The binder covers a largely helical surface on a Planctomycetota protein containing an RNA polymerase sigma factor 70 region 4 type 2 domain. This surface combines exposed nonpolar side chains with basic residues and stretches of loop.

Target sequence: MTMTDDSGLVDEALRSAERGDVSPLEKLLDGYRPRLRRMVQVRLDHRMQGRVDASDVVQEAYLEASAKLDDYLHDRPMAPLAWLRLIAMRKLAGLYRYHLGTQGRDAHREISLDHAVAPEVTSDVLAAQLLGPLTSPSMAAQRAEHVIRLQQALERIDVVDREVLFLRHFEELTNQETAQVLGITKAAAWTRHVRALKHLRRILAEMPGGIEGFQP

Starting binder, a 64-residue minibinder: DDDDDDDDDEDEEEEDLEEMKRFFEQFGFDPDEPYDDEDDEEVMDLFMEELFGPIYRFFRRRRR

The predicted pose of the binder on its target:
């Protein structure tokens, strides 16, 4: 099993919890902390700097998750990561309302907090995540150029397609988790992801340099 | 020429399911057997490799 395939671990942890042993589930949830922090961090804009720390939001989400674990196990409305994400996004939305006064006037990112972030804010981080990591310092300039090119393509994709790419590739949600976050079927989430990838490829092919613009 | 004529919402849901099944068949999975999330991710990775071709080597990939 790869490090990115947690479906078997989730199923095993949930089965143990059904038998009364929640320790595997608690360990699984604790393992999501770095991903959850990243999800929160990307949604903190300059207006929240000095006011809110992503780690504090994550800590508050875990406190609520711990308090509600029995309810979660009874109802099991979604996958554990999607559930933690929902808690964290609600807490973040509340902090925006508290610190900025109203949701609508300076908070267009706040309006979309339960979904993907605003595309214009996040296209560079999504591009960097879609690409593999830097393999050597001598390739840094080439990778930076690839990130810029991919960012430009992502900015030309409509918000719906970009949303699914963000959930699947930046937040690294599975297709099932993505469907749950978006409130759609697994088949619909799959189709959106395929369409978004096809659209991305088409735009890359239309840009100066075409698809080969990624090659030295 | 792709045809984007209007469809009923019920037809769209059925088309999504059938499209997903066709993708799984293309990569050797039985569309009538239950899938787990690992199967979804494996098929998506194979699709991305096919879609992007040689440049896929620069993309982050799900390992086996």

Two binder helices and a C-terminal loop meet the target. All structures and outcomes are computed, with predicted interfaces standing in for experiments. Each mutant is compared with the working design, the best so far, and substitutions always refer to the binder.

## Mutant 1: E19Q, E41R, M44R

In helix 1, E19 grazes target T191 and V194. In helix 2, E41 forms a salt bridge with target R168, and M44 rests on target W190 and H193. Predicted binding is far worse than for the starting design.

The binder shifts, R41 finds no lasting partner, and R44 leaves W190 to lie against R168. Adding positive charge near this target arginine is a plausible cause.

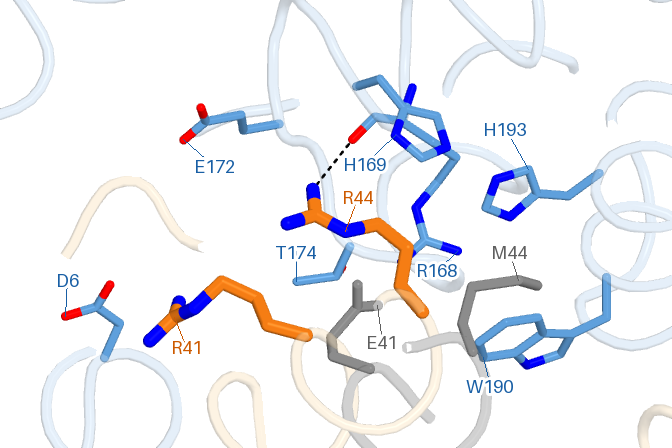
M44R and E41R near target R168, H169, W190 and H193, with old side chains gray, new ones orange and target residues blue. These views use one predicted model apiece and draw its polar contacts as dashes; the discussion ignores those that don't recur across predictions.

## Mutant 2: D37E, E50H

Both positions lie in helix 2, where D37 touches target Q176 and E50 has no stable contact. One would expect this mutant to bind more weakly.

E37 moves to target T174, H50 remains unengaged, and helix 1 loses contacts with target A187 and A188. The longer acid may fit less well, although its effect is not isolated.

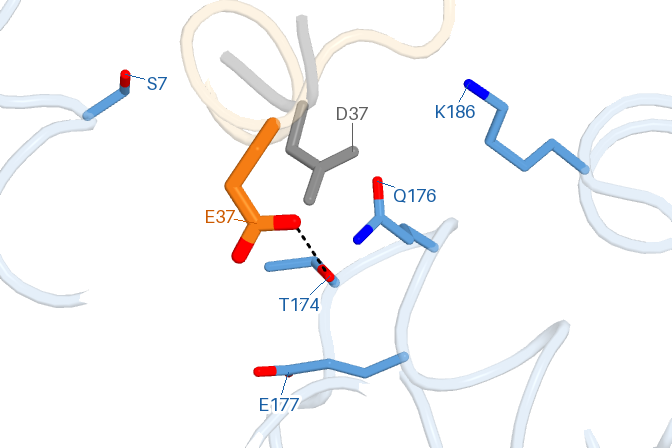
D37E near target T174, Q176 and K186.

## Mutant 3: M44Y, F52Y

M44 lies against target W190 and H193, and F52, further along helix 2, against target L197 and R201. Together, the substitutions severely compromise predicted affinity.

No reliable binding arrangement emerges. A rigid tyrosine may not fit the space that flexible methionine occupies, but either change could be responsible.

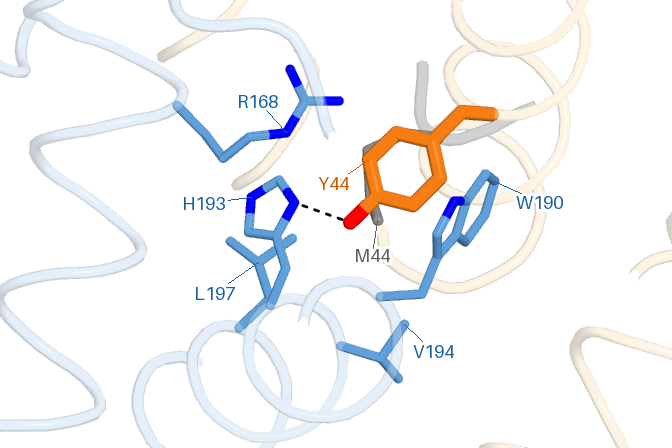
M44Y with target W190, H193, V194 and L197.

## Mutant 4: D16E, R57Y

D16 in helix 1 contacts target A187 and A188 and hydrogen-bonds to T191, while loop residue R57 brushes target Q215. The binder is now predicted to engage the target less readily.

E16 keeps the alanine contacts but loses T191, and Y57 reaches target P216. The shorter aspartate may be better placed for the hydrogen bond.

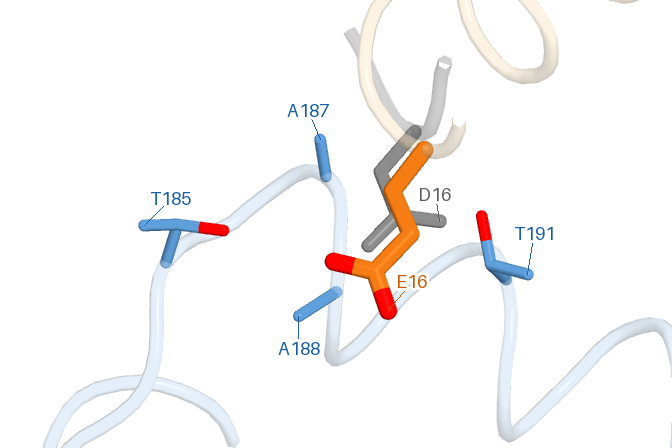
D16E beside target A187, A188 and T191.

## Mutant 5: D40R, E41N, R64M

D40 and E41 form salt bridges with target K186 and R168, respectively, and terminal R64 has no lasting contact. Modelled binding is much worse than for the working design.

The complex cannot be placed with confidence. Reversing one negative charge and removing another probably leaves helix 2 mismatched with this basic patch.

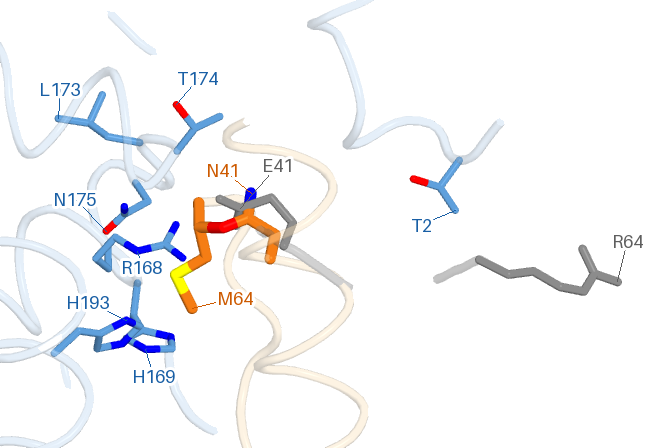
R64M and E41N, laid onto the earlier design's pose, with target T2, R168, T174 and N175.

## Mutant 6: D40E, R57P

D40 pairs with target K186, and R57 only skims target Q215. This mutant is expected to bind more tightly, and it becomes the working design.

E40 keeps the salt bridge and adds contact with target W190, plausibly through its extra methylene. P57 has no stable partner but might stiffen the loop. Neither substitution can be credited alone.

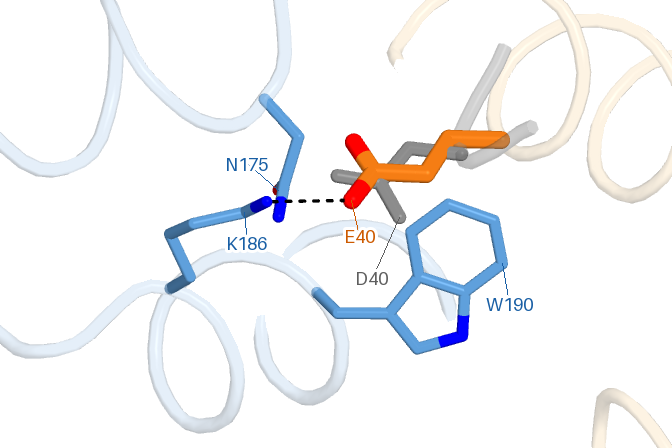
D40E with target N175, K186 and W190.

## Mutant 7: D16Y, D37N, F59V

In the working design, D16 touches target A187 and A188, D37 touches target T174, and loop residue F59 lies on target L131. The substitutions reduce predicted affinity.

Y16 reaches target W190, N37 hydrogen-bonds to target Q176 and K186, and V59 bonds to target L130 through its backbone. However, the binder shifts, and its M20 and F24 lose contacts with A187 and W190, respectively. Disturbed packing of helix 1 may outweigh the new bonds.

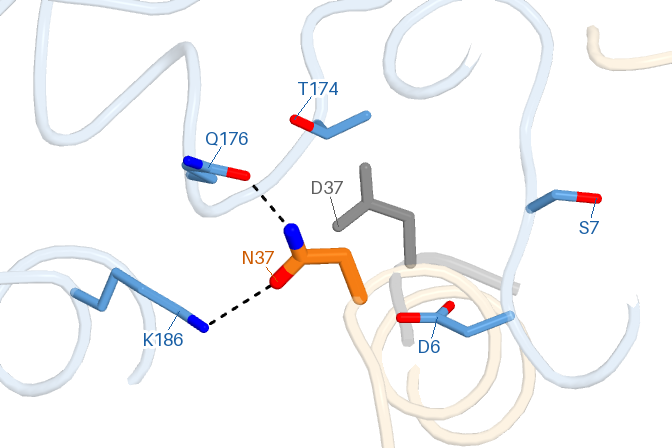
D37N near target T174, Q176 and K186.

## Mutant 8: E13Q, F52Y

E13 in helix 1 is in marginal contact with target T185, and F52 packs against target L197 and R201. The binder is predicted to bind about as before, and the working design is retained.

Q13 settles against T185, while Y52 preserves the ring contacts and hydrogen-bonds to the L197 backbone. Tyrosine thus appears tolerated here, which points to M44Y as the likelier problem in mutant 3.

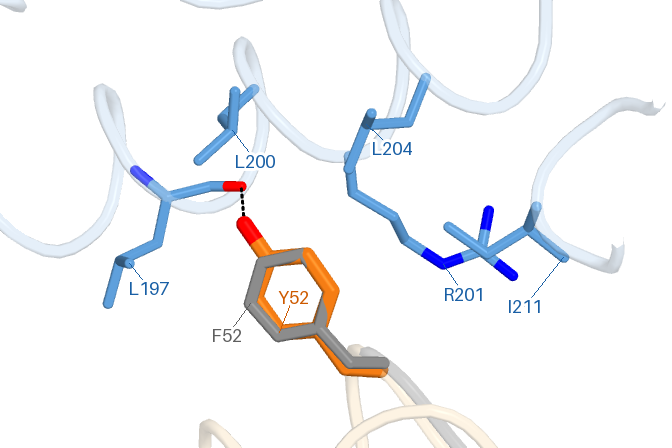
F52Y among target L197, L200, R201 and L204.

## Mutant 9: M44T, F58P

M44 contacts target W190 and H193, and loop residue F58 lies against target H146, F214, Q215 and P216. Predicted binding is far worse than for the working design.

T44 makes only a hydrogen bond to W190, and P58 keeps only a backbone bond to target G132. Both smaller residues give up nonpolar packing, which probably explains the loss.

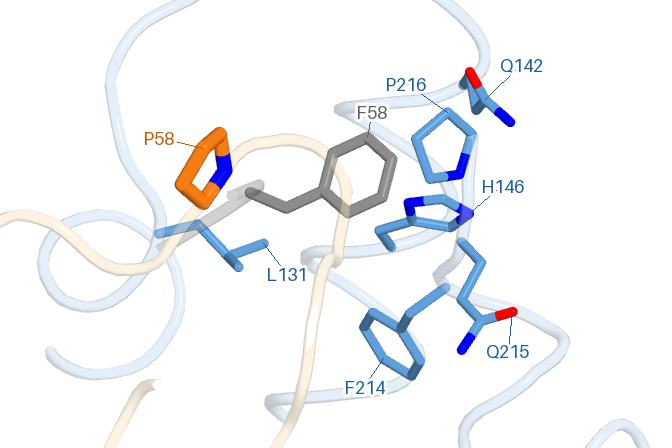
F58P near target H146, F214, Q215 and P216.

## Mutant 10: E19F, F23T

On helix 1, E19 makes slight contact with target T191, and F23 covers target W190 and V194. One would expect tighter binding from this mutant, which becomes the working design.

F19 spreads across W190, T191 and V194, while T23 still touches W190. Moving the aromatic ring back one helical turn may cover this patch better. Binder E40 also gains a hydrogen bond to target N175.

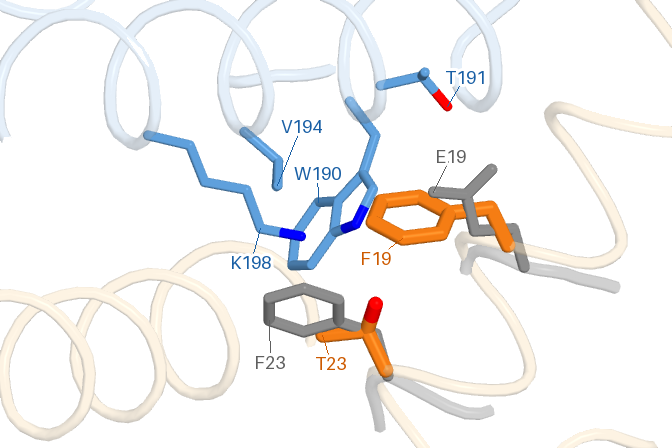
E19F and F23T against target W190, T191 and V194.

## Mutant 11: F24Y, D36T, Y56F

F24 in helix 1 rests on target W190, whereas loop residues D36 and Y56 lack stable contacts. With these substitutions, predicted affinity falls sharply.

Y24 still touches W190, and T36 and F56 remain unengaged. Binder F19 loses W190 and binder R60 loses a hydrogen bond to target L131, but the contacts do not readily explain so large a drop.

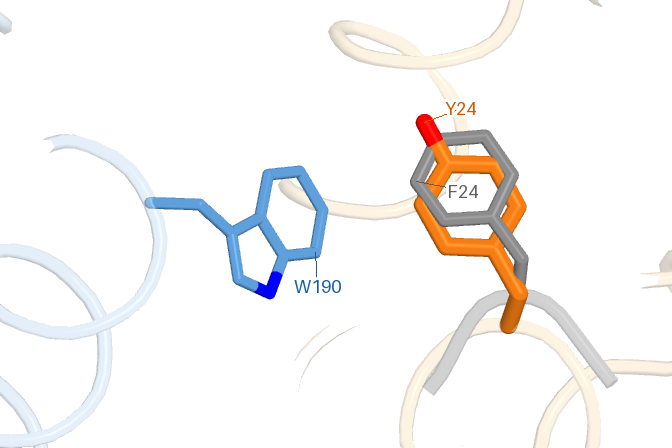
F24Y beside target W190.

## Mutant 12: F24Y, Y56F

These substitutions recur without D36T, again altering the F24 ring on target W190 and the unengaged Y56. The binder is predicted to bind less readily than the working design.

Y24 keeps W190 and F56 reaches target L204, but binder F58 loses target F214 and Q215. The milder decline suggests that D36T adds a cost in mutant 11, perhaps because aspartate stabilizes the start of helix 2.

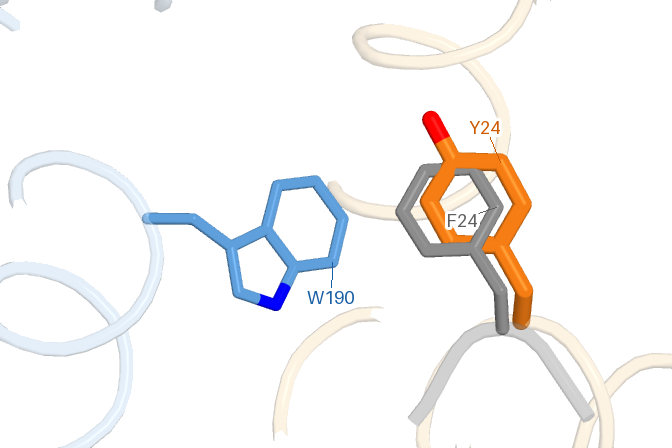
F24Y and target W190.

## Mutant 13: K21R, L51E

K21 in helix 1 has no lasting contact, while L51 in helix 2 nestles against target L197, K198 and R201. Modelled binding is worse than for the working design.

R21 remains unengaged, and E51 retains only the backbone hydrogen bond to R201, forming no salt bridge. The nonpolar stems of these basic target residues apparently suit leucine better than an acid.

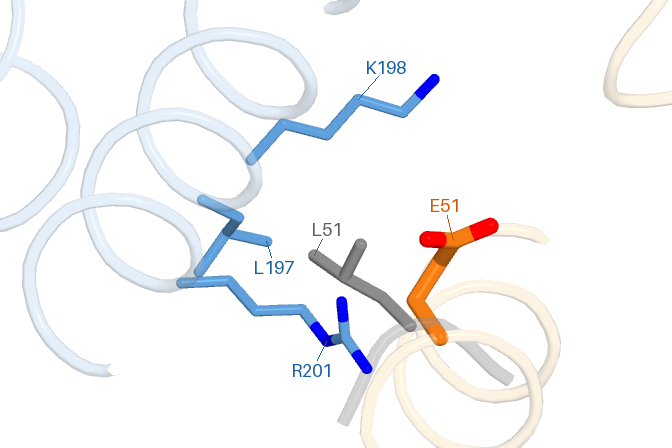
L51E with target L197, K198 and R201.

## Mutant 14: T23M, Y35W, F52W

T23 touches target W190, loop residue Y35 has no stable partner, and F52 contacts target L197 and R201. This mutant is expected to bind more tightly and becomes the working design.

M23 stays on W190, and W35 makes no lasting contact. W52 keeps R201 and exchanges L197 for target L200 and L204. The larger ring plausibly covers more nonpolar surface, although its contribution is not isolated.

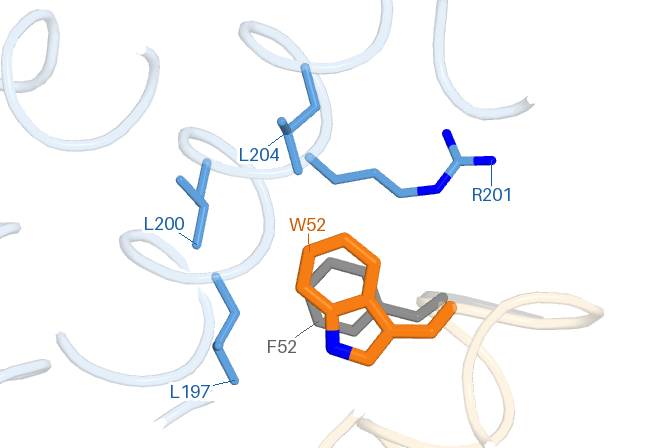
F52W among target L197, L200, R201 and L204.

## Mutant 15: M20Q, D37E, Y56F

M20 in helix 1 lies on target A187 and W190. D37 now touches target Q176 and forms a salt bridge with K186, while Y56 is unengaged. The substitutions compromise predicted affinity.

Q20 loses A187, and F56 gains target L204 and F214. E37 only grazes its partners, and binder E40 also loses its salt bridge with K186. As in mutant 2, the longer acid may fit poorly.

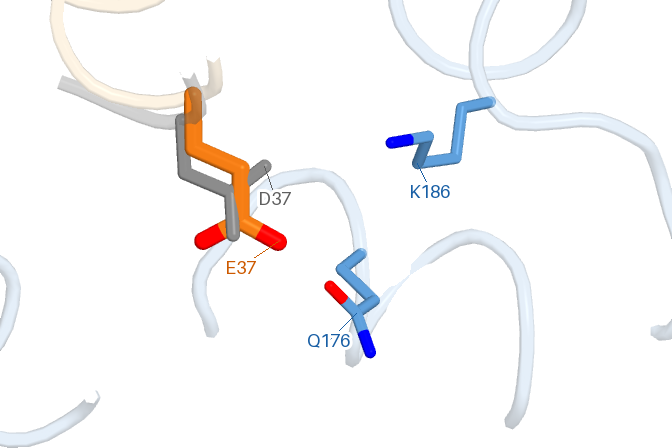
D37E near target Q176 and K186.

## Final design

The best design overall is mutant 14, which carries E19F, F23M, Y35W, D40E, F52W and R57P relative to the start. It is predicted to bind far better than the starting design, with a confidently modelled interface.

Final binder: DDDDDDDDDEDEEEEDLEFMKRMFEQFGFDPDEPWDDEDEEEVMDLFMEELWGPIYPFFRRRRR

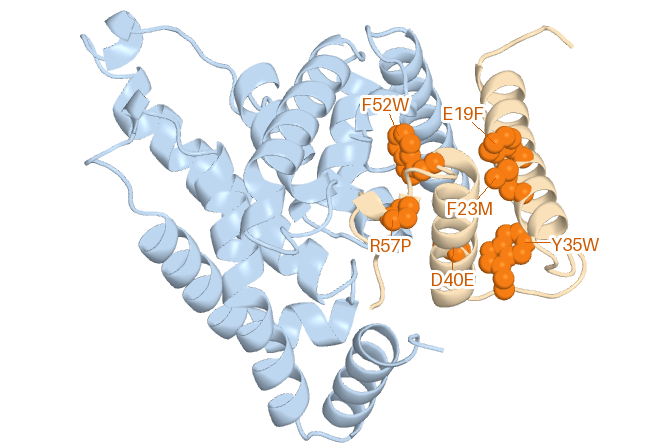
The final complex, with the target pale blue, the binder pale orange and side chains that differ from the start as orange spheres.

## What the target wants

The predictions favor nonpolar coverage of the target helix running from A187 to L204. Binder F19, M20, M23, F24 and M44 gather around target W190 and V194, while F47, M48, L51 and a large aromatic at 52 continue toward L204. In the binder's loop, I55 and F58 cover target F214, and F58 and R60 hydrogen-bond to the target backbone between Q129 and G132.

At the polar edge, the predictions favor acids: binder D37 and E40 for target K186, and E41 for target R168. Aspartate also appears preferable at binder positions 16 and 36.

They disfavor positive charge at binder positions 40 and 41, replacement of M44, an acid at 51 and loss of the ring at 58. Mutants containing D37E, F24Y or Y56F also fare worse. Because every mutant combines substitutions, these individual preferences remain inferences.